Researcher: A binder for this site on coenzyme PQQ biosynthesis protein PqqD, from the Terrabacteria group, faces a mixed surface. It has to cover greasy side chains on strands and helices while accommodating the charges among them.

The target sequence is: MGINFAMRVSVPEDVLIRELDGESVILNLKSERYFGLDEVGTRMWEVLSTSETIADAYQTLLSEYDVVPEQLQSDLDNLLEQLIQNGLINVSN

The starting nanobody is: QVQLVESGGGLVQAGGSLRLSCAASERISSNYLMGWFRQAPGKEREFVAAILWSDGSTDYADSVKGRFTISRDNNKNTISLQMNSLKPEDTAVYYCAAIRLSLDGGFGELDVHWGQGTQVTVSS

Computed backbone of the complex, before any changes:
Amino acid sequence: MGINFAMRVSVPEDVLIRELDGESVILNLKSERYFGLDEVGTRMWEVLSTSETIADAYQTLLSEYDVVPEQLQSDLDNLLEQLIQNGLINVSN
Amino acid sequence: QVQLVESGGGLVQAGGSLRLSCAASERISSNYLMGWFRQAPGKEREFVAAILWSDGSTDYADSVKGRFTISRDNNKNTISLQMNSLKPEDTAVYYCAAIRLSLDGGFGELDVHWGQGTQVTVSS
Repeated sequence: MGINFAMRVSVPEDVLIRELDGESVILNLKSERYFGLDEVGTRMWEVLSTSETIADAYQTLLSEYDVVPEQLQSDLDNLLEQLIQNGLINVSN
Repeated sequence: QVQLVESGGGLVQAGGSLRLSCAASERISSNYLMGWFRQAPGKEREFVAAILWSDGSTDYADSVKGRFTISRDNNKNTISLQMNSLKPEDTAVYYCAAIRLSLDGGFGELDVHWGQGTQVTVSS
């Protein structure tokens, strides 16, 4: 199921992120589970967390990467699904 | 598989200081994030401080900023937590944690290695 890109994202207060060599570790302090993101995933997370909506983030990322729009949409949708399922990001209207 | 041993806990009066230490059983390489967590009775474990082994950059929970300092000693293969201006609410078991940062693409869950914990008690 695809995520509605008109939605907003927020990072829960109990989620911390730390960057190492362009990759990231995300700490879910409530669940005590820890996750990693590669360089591209790290940038995607940064843009998501600083944009008003997912659509805004998508447009920013599309301008930054030489990628087919459909491929970026798929990659972003997959990352969002994983982040939501693991309690690392919230989506809302 | 890294083993972690905490030391330095104890009883201290409010306003006092303690220094915790955590020794790793094997060499900590540049791909580790090391840290301290704590758990007070009846509460969930919470983040206190972390240090990135590669460049020594640090992060702190808001509740301890300005009072606690995490540091590393590459030669001794240890991290430390200097705790100043201690308050009764700092009373907890303090755990050392190590996270090996090894990611071959994408998104994935990482394993956390925990120490056994050391008790810190701050009396009023």

Modeller: All structures and outcomes here are computed, with no measured affinities behind them. Numbering runs sequentially along each chain, without an antibody scheme.

Researcher: With T58V, is binding to the target tightened or loosened?

Modeller: Seemingly neither, as predicted. The binder's Thr58, in CDR2, only grazes target Arg18, and valine makes no lasting contact, so little appears to be at stake. The starting nanobody remains the working design.

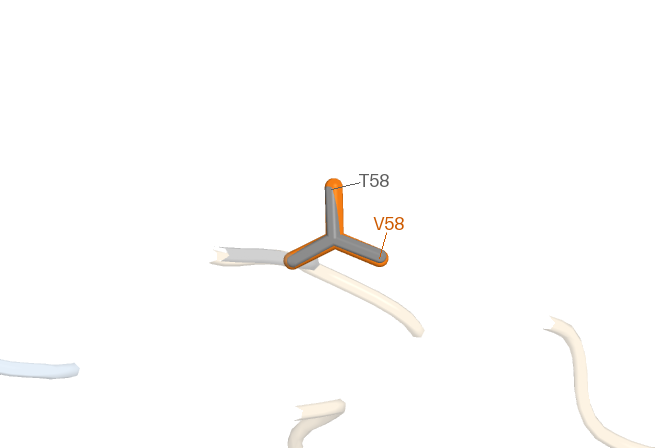
T58V, with the old side chain gray and the new one orange; target residues, blue in close-ups, are too distant to appear here. Throughout, dashed lines are the polar contacts of just the one model drawn; the text goes by what most predictions agree on, which may be fewer bonds.

Researcher: Is S54T+F107H neutral as far as binding goes?

Modeller: No, it is predicted to be detrimental and is dropped. In CDR2, Ser54 only brushes target Leu20, whereas Phe107 in CDR3 nestles among target Phe35, Leu37, Leu79, Gln82, Leu83 and Leu88. The more polar histidine may suit that greasy pocket poorly, but this candidate has no reliable pose, and the two edits cannot be separated.

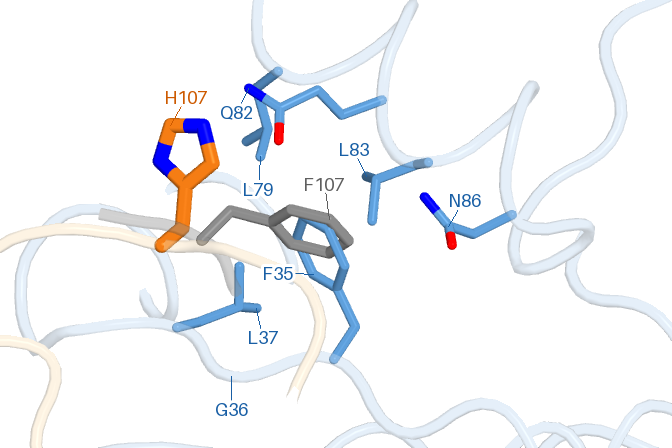
F107H beside target Phe35, Leu37, Leu79, Gln82 and Leu83.

Researcher: Is S57Q worse at binding than the working design?

Modeller: No, it is computed to be about equivalent. Ser57 in CDR2 hydrogen-bonds to target Arg18, while glutamine gives that up and skims target Leu20 and Asp21. The bond seems to be worth little here, perhaps because water can replace it. Serine stays.

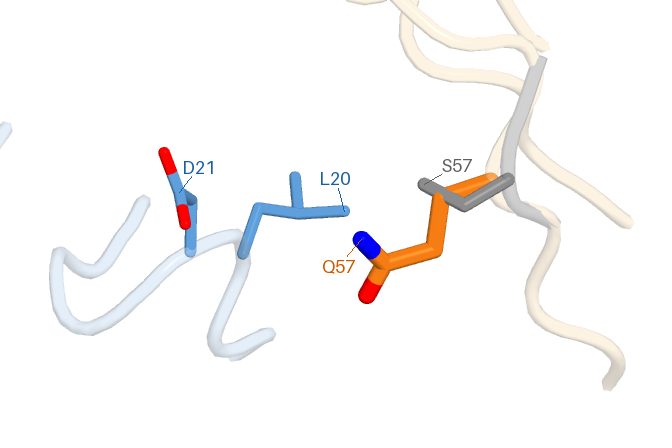
S57Q near target Leu20 and Asp21, with the old binder overlaid on the new pose.

Researcher: What is the binding consequence of N31G?

Modeller: None, by prediction. Asn31 in CDR1 hardly reaches target Leu20, and glycine has no steady contact, so this side chain looks dispensable. The edit is not kept.

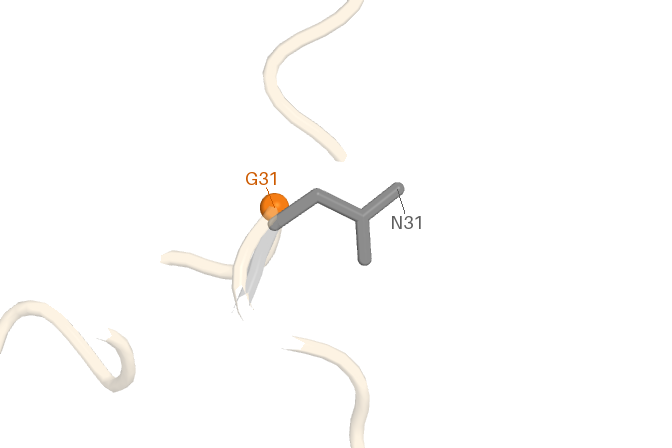
N31G, with no target residue near enough to draw.

Researcher: Does G106N tighten or loosen binding?

Modeller: It tightens it, by the look of the prediction. Gly106 in CDR3 forms a backbone-to-backbone hydrogen bond with target Asp38. Asparagine preserves it, adds another hydrogen bond to Asp38 and packs against that residue. Elsewhere, binder Asp59 gains a salt bridge with target Arg18. Supplying a side chain that reaches the target probably helps, and G106N enters the working design.

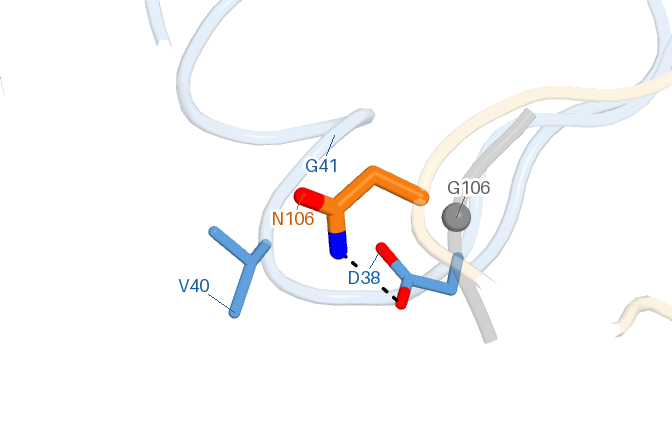
G106N beside target Asp38, Val40 and Gly41.

Researcher: Is L33T+L110Q a neutral change?

Modeller: No, it is modelled as detrimental. Leu33 in CDR1 rests against target Leu20 and Val25, but threonine merely grazes Leu20. Leu110 in CDR3 covers target Val25, Tyr34, Phe35 and Gly36; glutamine keeps the backbone hydrogen bond to Tyr34 but loses Val25. Both edits put polar groups at a nonpolar patch, so either could be responsible. Both leucines stay.

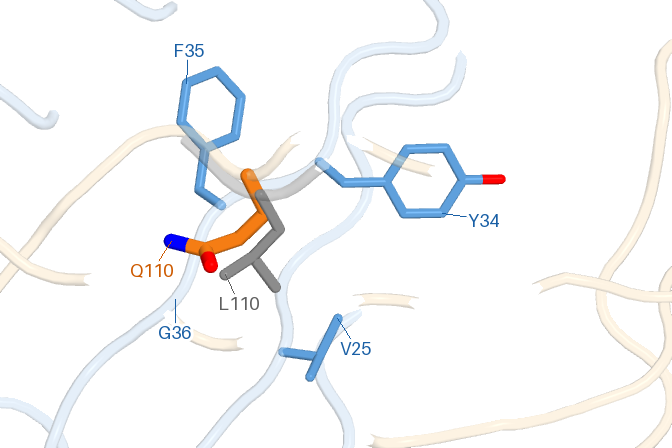
L110Q beside target Val25, Tyr34, Phe35 and Gly36.

Researcher: Does D55S bind worse than the working design?

Modeller: No, it is predicted to bind far better and is carried forward. Asp55 in CDR2 has no stable contact, whereas serine hydrogen-bonds to target Asp21. Binder Ser57 also bonds to Asp21, and the backbone of binder Tyr60 bonds to target Arg18. Binder Asp59 shifts its packing from target Arg18 to Leu20. Replacing a negative charge with a small hydrogen-bond donor plausibly lets the loop settle beside the target's carboxylate.

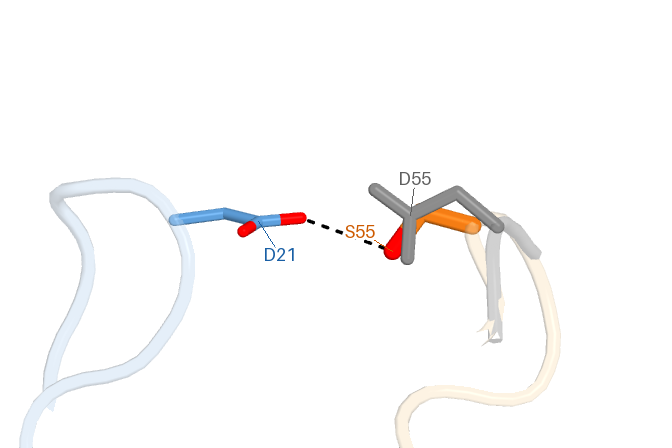
D55S beside target Asp21, with the old binder overlaid on the new pose.

Researcher: How would you sum up the effect of F107Q?

Modeller: Decline, and a large one in the prediction. The binder's Phe107 fills the pocket between target Phe35 and Leu37 on the strand and Leu79 and Leu83 on the helix. Glutamine yields no trustworthy pose, so its contacts are unknown, but a polar amide is presumably a poor substitute for a buried ring. Phenylalanine stays.

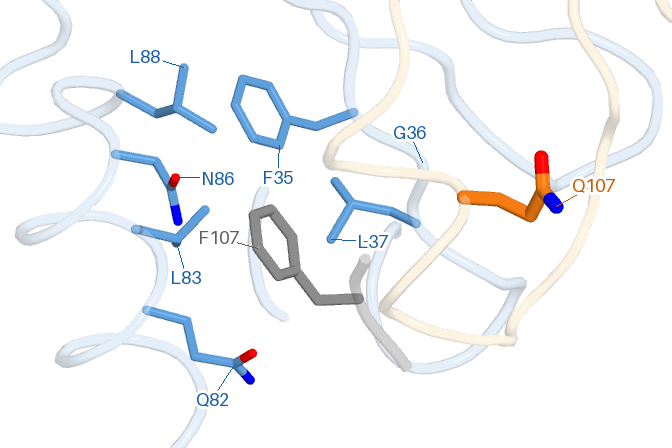
F107Q overlaid on the earlier pose, among target Phe35, Leu37, Gln82, Leu83 and Leu88.

Researcher: With L110E, is binding tightened or loosened?

Modeller: Greatly loosened, as modelled, so it is discarded. Glutamate retains the backbone bond to target Tyr34 but loses leucine's contact with target Val25. Stripping water from a carboxylate against this nonpolar surface is probably costly. Binder Leu33 gains packing on Val25, while binder Glu44 comes near the like charge of target Asp14.

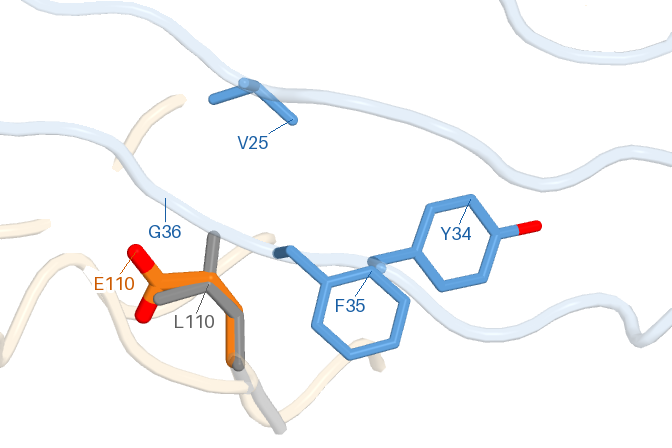
L110E beside target Val25, Tyr34, Phe35 and Gly36.

Researcher: Is E109W neutral for binding?

Modeller: No, it is computed to be detrimental. Glu109 in CDR3 forms a salt bridge with target Arg33 and lies against target Phe35. Tryptophan touches both but cannot pair charges, and binder Phe37 loses contact with target Leu27. The salt bridge appears more useful than extra bulk, and glutamate stays.

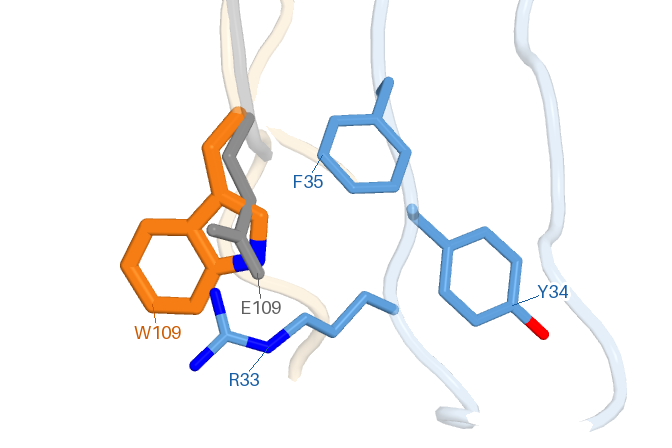
E109W beside target Arg33, Tyr34 and Phe35.

Researcher: Is N106F a worse binder than the working design?

Modeller: No, its predicted binding is about equal. Phenylalanine keeps the backbone bond to target Asp38, but trades asparagine's extra hydrogen bond and its packing on Asp38 and Val40 for contacts with target Gly41, Asp75 and Leu79. The two sets of contacts seem to balance, and Asn106 is retained.

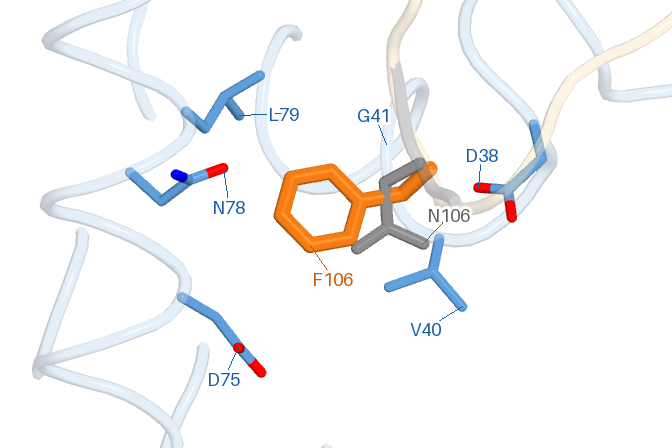
N106F among target Asp38, Val40, Gly41, Asp75 and Leu79.

Researcher: Give me a verdict on the binding consequence of T58R.

Modeller: None, as computed. Threonine and arginine alike only brush target Leu20, which suggests a peripheral position. Binder Glu44 approaches target Asp14 without an evident net penalty. The working design is unchanged.

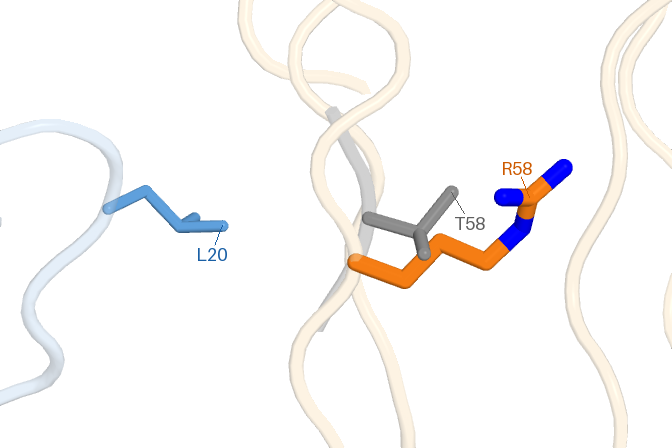
T58R near target Leu20.

Researcher: Does I99F+V112A tighten or loosen binding?

Modeller: It is predicted to tighten it, and both CDR3 edits are kept. In the working design Ile99 has no persistent contact, whereas phenylalanine reaches target Leu27 and Tyr34. Ala112 touches Tyr34, as valine does. Binder Trp114 gains a hydrogen bond to that tyrosine as binder Phe37 loses touch with it, and binder Leu33 and Phe47 pick up target Val25 and Leu16, respectively. Alanine may make room for the ring, but neither edit can be credited alone.

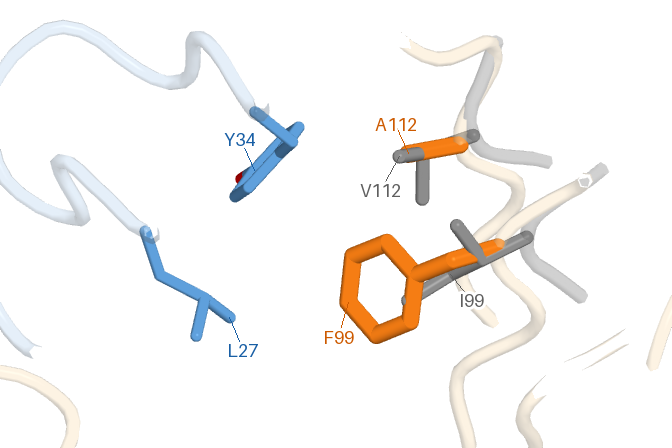
I99F+V112A beside target Leu27 and Tyr34.

Researcher: Is L103F a neutral change as far as binding goes?

Modeller: No, it is modelled as beneficial and joins the working design. At this CDR3 position, leucine and phenylalanine both lie over target Gly36, Leu37 and Asp38, so the contacts alone don't explain the gain. A flat ring may cover the backbone around the glycine more fully.

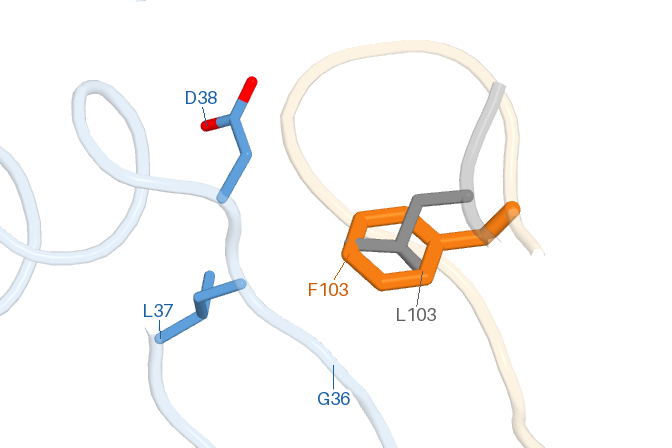
L103F beside target Gly36, Leu37 and Asp38.

Researcher: Is L110P worse at binding than the working design?

Modeller: Yes, far worse by prediction, and it is set aside. Proline has no backbone NH and restricts the chain's shape. The backbone bond to target Tyr34 disappears, along with packing on target Val25 and Gly36. Binder Phe99 also loses target Leu27, while binder Ala112 loses its packing on Tyr34 and Trp114 its hydrogen bond to it. Despite new contacts with target Glu23 and Gly41, the pairing along the strand appears disrupted.

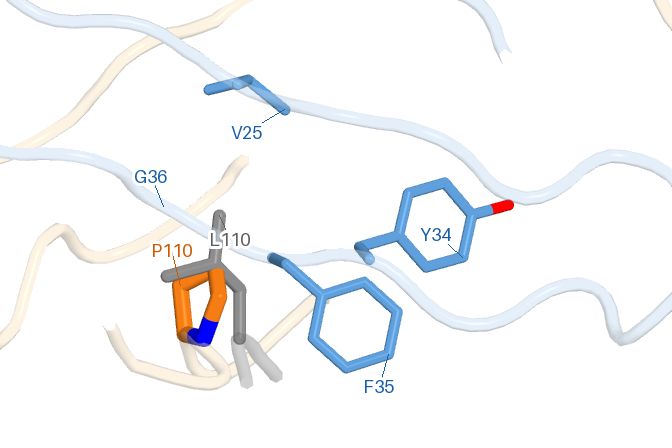
L110P beside target Val25, Tyr34, Phe35 and Gly36.

Researcher: What does F103N+L110M mean for binding?

Modeller: Decline, according to the prediction. Asparagine loses the ring's hold on target Gly36, Leu37 and Asp38, while methionine keeps all of leucine's partners. That points toward binder position 103, though methionine could also fit less well. Neither edit is adopted.

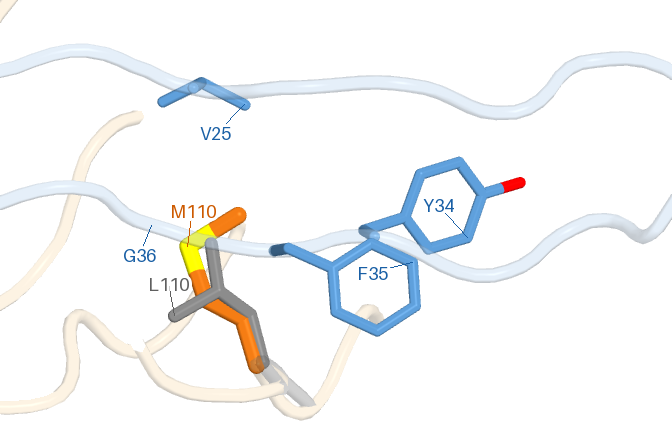
L110M beside target Val25, Tyr34, Phe35 and Gly36.

Researcher: With L110F, is binding tightened or loosened?

Modeller: Much loosened, going by the model, so leucine stays. Phenylalanine touches the same target residues and keeps the backbone bond to Tyr34, leaving no obvious local explanation. Nearby packing shifts, with binder Leu33 losing target Leu20 and binder Phe37 moving from target Leu27 to Tyr34. The ring may be too bulky or rigid for this space.

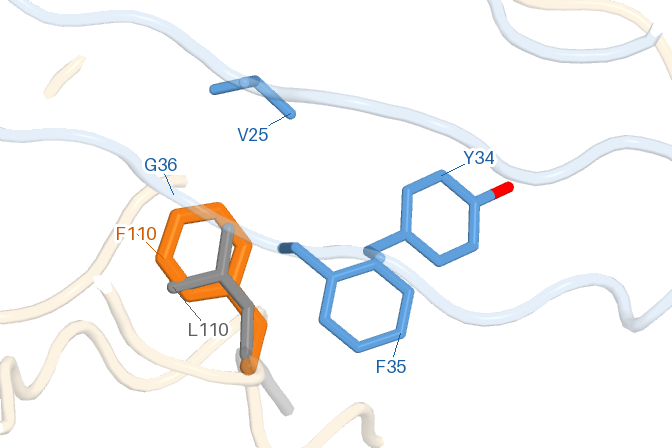
L110F beside target Val25, Tyr34, Phe35 and Gly36.

Researcher: Is N106T+F107L neutral?

Modeller: No, this candidate is expected to bind worse and is dropped. Threonine keeps the backbone bond to target Asp38 and touches target Gly41, but loses the extra hydrogen bond and the packing on Asp38 and Val40. Leucine occupies the pocket of binder Phe107 without reaching target Leu79. Either loss could account for the decline.

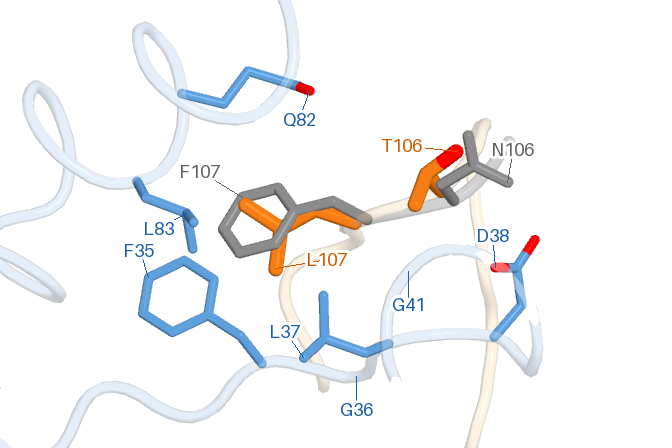
N106T+F107L among target Phe35, Leu37, Asp38, Gly41, Gln82 and Leu83.

Researcher: Which design comes out best overall?

Modeller: The one carrying D55S+I99F+L103F+G106N+V112A. It is predicted to bind far better than the starting nanobody, and its interface is modelled with confidence.

Its sequence is: QVQLVESGGGLVQAGGSLRLSCAASERISSNYLMGWFRQAPGKEREFVAAILWSSGSTDYADSVKGRFTISRDNNKNTISLQMNSLKPEDTAVYYCAAFRLSFDGNFGELDAHWGQGTQVTVSS

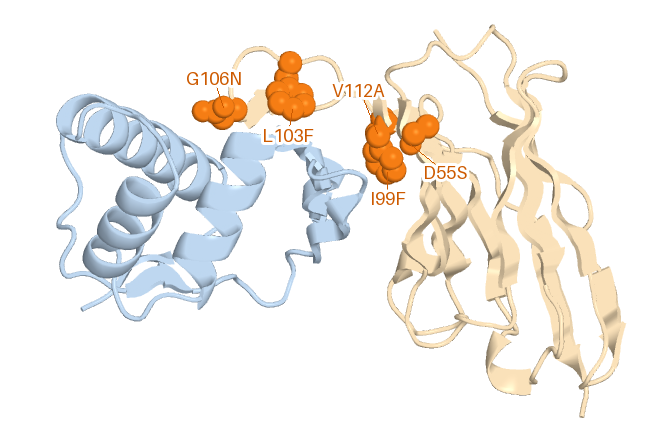
The whole final complex, with the target pale blue, the binder pale orange and the side chains that differ from the start as orange spheres.

Researcher: What does this target want from a binder?

Modeller: The predictions favor a CDR3 running along the target's strand, with backbone bonds from binder positions 106, 108 and 110 to target Asp38, Gly36 and Tyr34. On that scaffold they favor Phe107 in the hydrophobic pocket, Leu110 against target Val25, Phe103 over target Gly36, and an acidic residue at 109 facing target Arg33. Asparagine and phenylalanine serve about equally at 106, and the binder's Phe99 and Ala112 are favored as a pair around target Tyr34.

In CDR2, they strongly prefer a small, neutral serine to aspartate at 55, near target Asp21. The edits at binder positions 31, 57 and 58 make little difference in the settings where they appear.

They argue against glutamine in place of Phe107, against trading the charge at 109 for tryptophan's bulk, and against an acid, a proline or a phenyl ring at 110. Added hydrophobic surface seems to pay only where its shape fits.